# Mutations in a nanobody designed against a Microgenomates nucleotidyltransferase

The starting design is a 126-residue nanobody (VHH) with no well-defined position on its target, a nucleotidyltransferase from the Microgenomates group. All structures and binding effects described here come from computation rather than experiment.

Target sequence, possibly a single domain: MSRPKDPFVFIHHVSDAIDDVLKYSQDVKNLDELKNDPKTFDAIVRKLEIIGEAVNNLPQDFLQKYPDVDWTGPVGLRNVLTHEYFDLSLKIIWELIDKNLPVLKTQILKILEDEK

Starting nanobody: EVQLQASGGGLVQAGGSLRLSCAASGRTFSRYAMAWFRQAPGKEREFVTAISSSGGRTSYTDSVKGRFTISRDNAKNTVYLEMNSLKPEDTAVYYCATLNFLLGSSDLWLALAQYWGQGTQVTVSS

Co-folded model of the target and the binder:
């Protein structure tokens, strides 16, 4: 029927990428520091795109199995972030790091533990 | 890609009720947060309410809290907006949209909207 591709390959990709984002941002204290560090900004954006792509590759029945997880991940994030509004992009990234990604990481770790 | 069809608008007296629907077609409706925005004549489009992909989180702008309820049925690929105790100031074109994700602050959600439906007119007469 469906290819026997293990969805946990993509879940591990999400977990690893979240860890990288949190690591890259751990010394960034505010939006101004991120704005003045384009190398770190670009690295974070790249990892957020990896998260979105990995979630986009998850089978629909897998997503439905975990309805409490917010699978809205940053699909199409590059389209949002390449807009001419750089300050808006910084605010989006900051809120993802500050609020959304820690929650998603907790949910991902629970999935990995439950399916051990 | 997601295609959205909003419906259910109309004319209603103040204090009345209306139910809007937003039917989605295309790929993965269940992976998107969904939102309703509205635009009154001469005003900017503003956030009304949003719901997470699972339905577990909702958010409302202050002026509709307690009167409007957003819900979704992922099996039917549909989002609903139940509007009660309608006021003339609720008169607007209502738009449904997909959101890439919910943030803690709703002031960014217009920028996060990716796919939009056509609007449906709600007119509340005094």

Residues are numbered sequentially along each chain, not by an antibody scheme. Every mutation is in the nanobody, and each design is made from and compared with the running best.

## Design 1: L102I

L102 lies in CDR3 and has no assignable contacts in the unplaced starting design. Replacing it with isoleucine is predicted to be neutral. Moving the side-chain branch leaves the nanobody just as poorly positioned, and the starting design remains the running best.

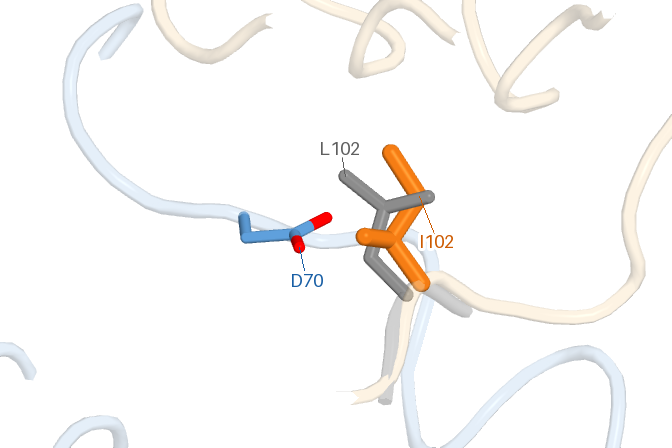
L102I near target D70, with the old side chain in gray, the new one in orange and target residues in blue. Only one of the repeated predictions is pictured each time, with dashes for its possible hydrogen bonds; some don't hold up in repeat predictions, and the text doesn't count them.

## Design 2: G104Y

G104, also in CDR3, has neither a side chain nor known partners. With tyrosine here, predicted binding is stronger, and G104Y is carried forward. The nanobody now takes a defined position: Y104 hydrogen-bonds through its backbone to target E95 and lies against K99 and N100. The ring probably supplies a packing surface for this helix, and losing glycine may also stiffen the loop.

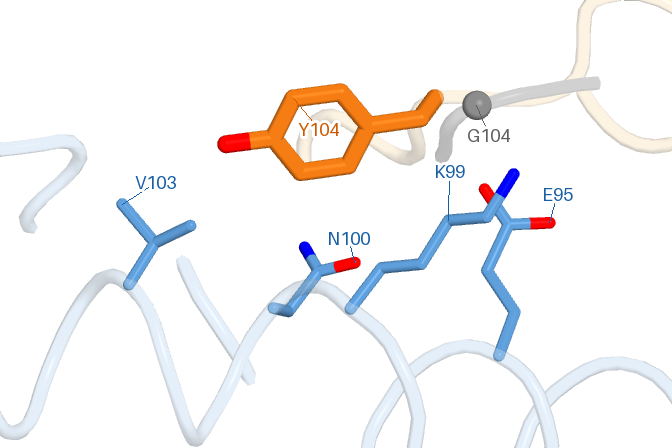
G104Y with target E95, K99, N100 and V103.

## Design 3: F101L

F101 in CDR3 rests against target G73, P74, L77 and L96. The calculation favors leucine, which joins the running best. L101 keeps the contacts with P74 and L96 only, so the gain may reflect an easier fit for a smaller side chain.

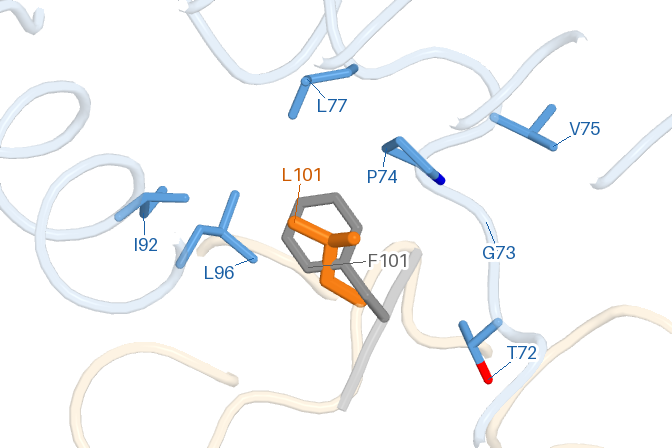
F101L with target T72 to V75, L77, I92 and L96.

## Design 4: S53D/L103R

S53 in CDR2 grazes target W71 and T72, while L103 in CDR3 packs against E95 and L96. The pair is predicted to be strongly deleterious and is dropped. No reliable binding position remains. Aspartate near the loop carrying target D70, or arginine beside hydrophobic L96, could be responsible, but the effects cannot be separated.

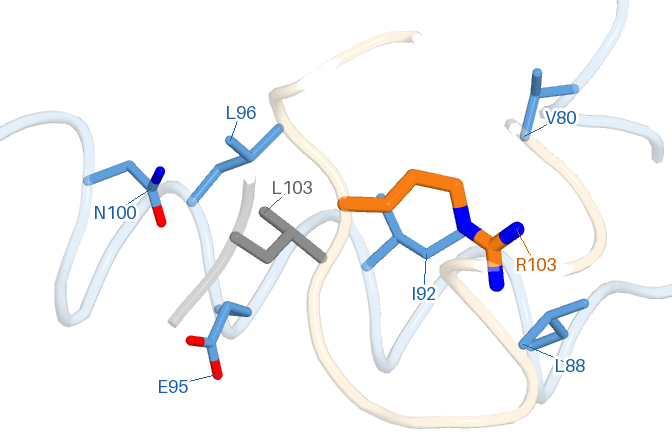
L103R, laid onto the earlier design's pose, with target V80, L88, I92, E95, L96 and N100.

## Design 5: R31K/L112N

R31 in CDR1 hydrogen-bonds to the backbone of target V55, N56 and L58 and leans on L63. L112 in CDR3 contacts V80 and I92. Predicted binding is much weaker, so neither mutation is kept. The nanobody's placement becomes uncertain, perhaps because lysine cannot reproduce arginine's spread of hydrogen bonds, because asparagine suits a nonpolar patch poorly, or both.

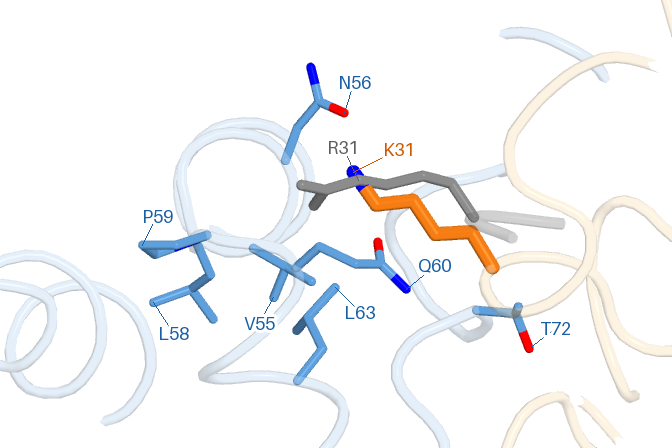
R31K with target V55, N56, L58, P59, Q60, L63 and T72.

## Design 6: Y104D/L112S

Y104 sits on the target helix at E95, K99 and N100, and L112 covers V80 and I92. Together these mutations are predicted to destabilize the complex greatly, leaving the running best unchanged. The model again finds no settled arrangement. Both remove packing surface, and aspartate may also be repelled by E95.

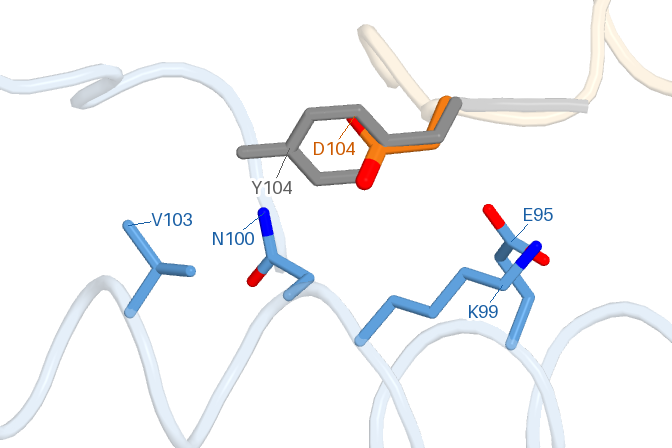
Y104D with target E95, K99, N100 and V103.

## Design 7: R57K

R57 in CDR2 forms a salt bridge with target D70. Lysine is disfavored by the calculation, and arginine stays. K57 has no persistent partner, and nanobody S105 loses its side-chain hydrogen bond to E95. Positive charge alone seems insufficient; arginine's reach and flat guanidinium group probably suit D70 better.

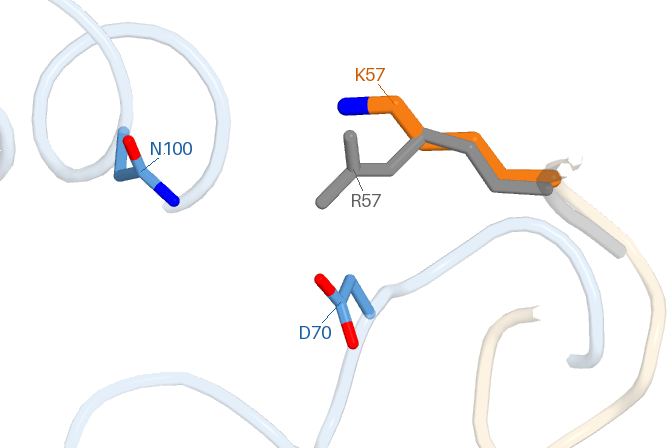
R57K with target D70 and N100.

## Design 8: S105G

S105 in CDR3 hydrogen-bonds to target E95 through both backbone and side chain. Glycine is predicted to be highly deleterious and is not retained. The nanobody no longer docks consistently, plausibly because the hydroxyl is gone and the loop is more flexible.

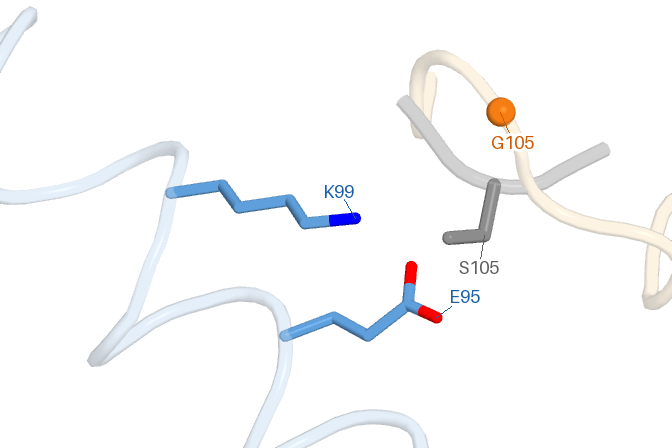
S105G with target E95 and K99.

## Design 9: Y104K

The ring of Y104 packs against target K99 and N100, and its backbone bonds to E95. Predicted binding is weaker with lysine, so tyrosine remains. K104 preserves the backbone bond but loses the packing. Nanobody L102 also loses its backbone bond to N100, although R57 gains packing against D70. An aromatic face appears to serve this site better than a flexible, charged chain.

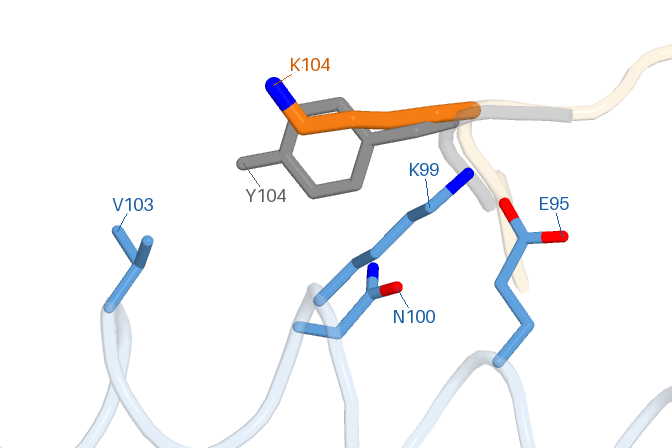
Y104K with target E95, K99, N100 and V103.

## Design 10: S53W/S106L

S53 makes only glancing contact with target W71 and T72, and S106 in CDR3 has no lasting partner. The combination is predicted to stabilize the complex and becomes the running best. W53 spreads across L63, Q64, P67, D70 and W71 and hydrogen-bonds to the V69 backbone, whereas L106 stays unengaged. Nanobody R31 gains a hydrogen bond to Q60, and L112 slips off I92. The broad indole is the likelier contributor, though neither mutation is tested alone.

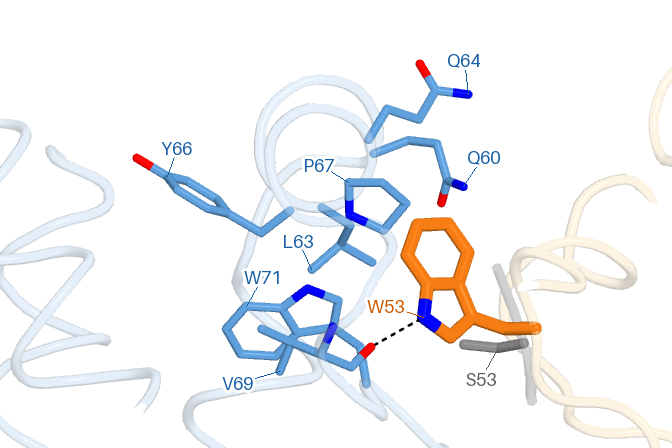
S53W with target Q60, L63, Q64, Y66, P67, V69 and W71.

## Design 11: R31K

R31 now hydrogen-bonds to target Q60 and the L58 backbone and packs against L63. On its own, lysine is predicted to be deleterious, and the running best stands. K31 gives up these contacts for a backbone hydrogen bond to T72. This supports a specific need for arginine's multiple donors, without showing how much R31K cost in design 5.

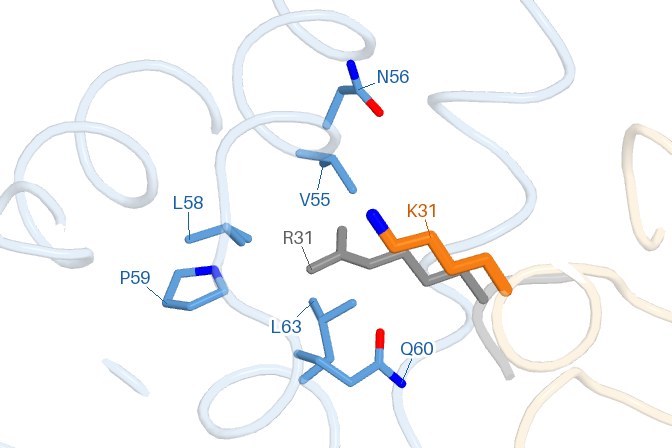
R31K with target V55, N56, L58, P59, Q60 and L63.

## Design 12: S54G/S105A

S54 in CDR2 rests on target P67 and hydrogen-bonds to its backbone, while S105 holds E95. The calculation strongly disfavors the pair, and both serines stay. G54 hardly reaches P67, A105 keeps only its backbone bond to E95, and nanobody A111 leaves L88. Loss of either hydroxyl could matter; for position 105, that reading agrees with design 8.

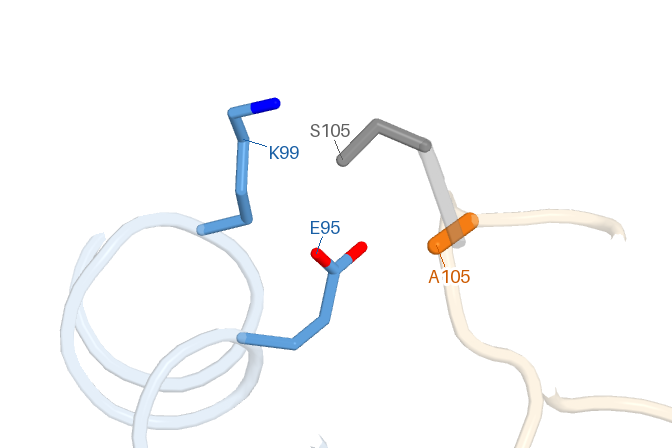
S105A with target E95 and K99.

## Design 13: R31A/L106H

R31 engages target L58, Q60 and L63, whereas L106 has no stable contact. Predicted binding is weaker, and the design is set aside. A31 merely brushes T72, and H106 finds no partner. Nanobody R57 and L102 also lose their salt bridge and packing, respectively, with D70. Removing arginine is a plausible cause, given design 11, but histidine may contribute.

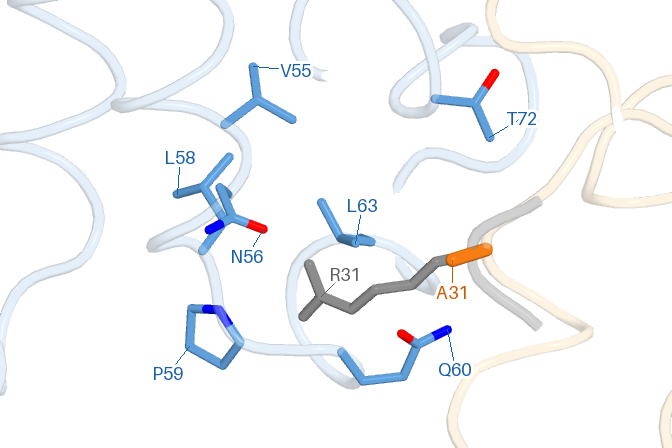
R31A with target V55, N56, L58, P59, Q60, L63 and T72.

## Design 14: L99M

L99 in CDR3 only skims target T72. Methionine is predicted to destabilize the complex severely and is discarded. The defined binding position disappears, which so marginal a contact does not explain. L99 may instead support the shape of CDR3.

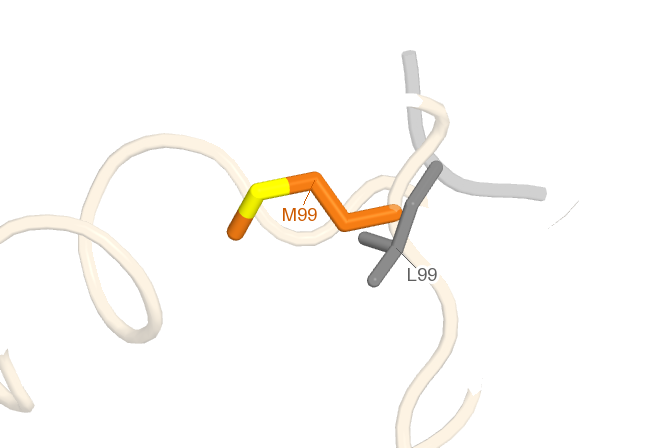
L99M, with no target residue close enough to be drawn.

## Design 15: L101T/W109Y

L101 at this stage packs against target L77 and L96, while W109 in CDR3 makes no sustained contact. The pair is predicted to be beneficial and is adopted. T101 trades the packing for a hydrogen bond to D70, and Y109 remains without a partner. Nanobody Y104 gains packing against E95, while L102 loses its packing against D70. A small polar residue may fit well beside the aspartate, although an indirect effect of W109Y cannot be excluded.

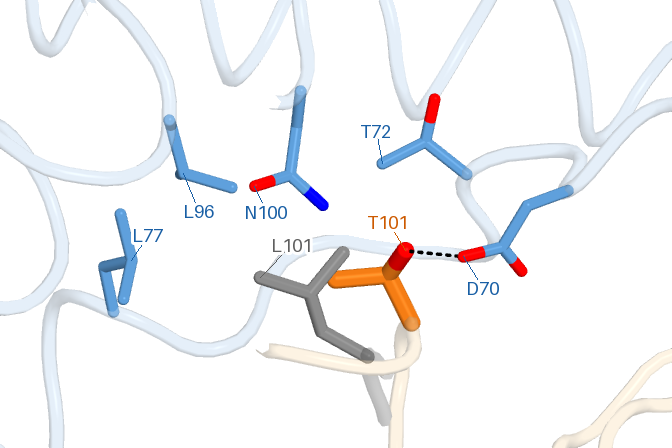
L101T with target D70, T72, L77, L96 and N100.

## The final design

Design 15 is the overall best, carrying S53W, F101T, G104Y, S106L and W109Y relative to the start. Its predicted binding is much stronger than that of the starting design, and its interface is modelled with moderate confidence.

Final nanobody: EVQLQASGGGLVQAGGSLRLSCAASGRTFSRYAMAWFRQAPGKEREFVTAISWSGGRTSYTDSVKGRFTISRDNAKNTVYLEMNSLKPEDTAVYYCATLNTLLYSLDLYLALAQYWGQGTQVTVSS

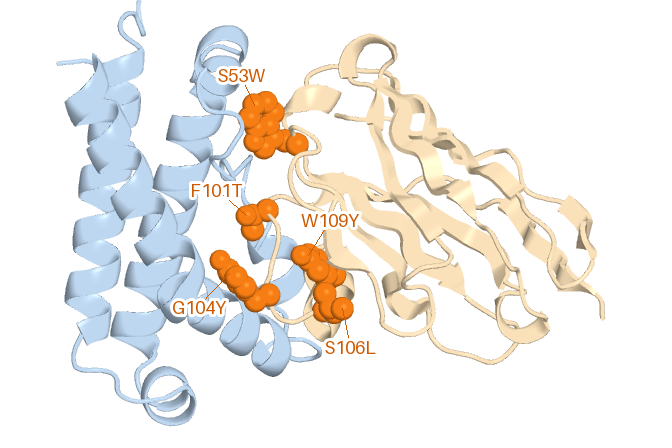
The final complex, with the target in pale blue, the nanobody in pale orange and side chains that differ from the start as orange spheres.

## What the predictions favor against this target

Along the target stretch from V55 to W71, the predictions favor arginine at nanobody position 31, bonding to Q60 and nearby backbone, and at 57, pairing with D70. Tryptophan at 53 covers the surface around L63 and P67, and serine at 54 bonds to the P67 backbone, though both were assessed only in paired mutations.

In CDR3, the favored pattern is tyrosine at 104 against the target helix and serine at 105 bonding to E95. Position 101 prefers leucine to phenylalanine, and threonine, reaching D70, appears in the best design. Nanobody N100 and L102 add backbone hydrogen bonds, while L108, A111 and L112 pack against target L88, K91 and I92.

The calculations argue against lysine at 31, 57 or 104, glycine at 105 and methionine at 99. Paired mutations also suggest, less firmly, avoiding charge at 53 or 103 and polar residues at 112.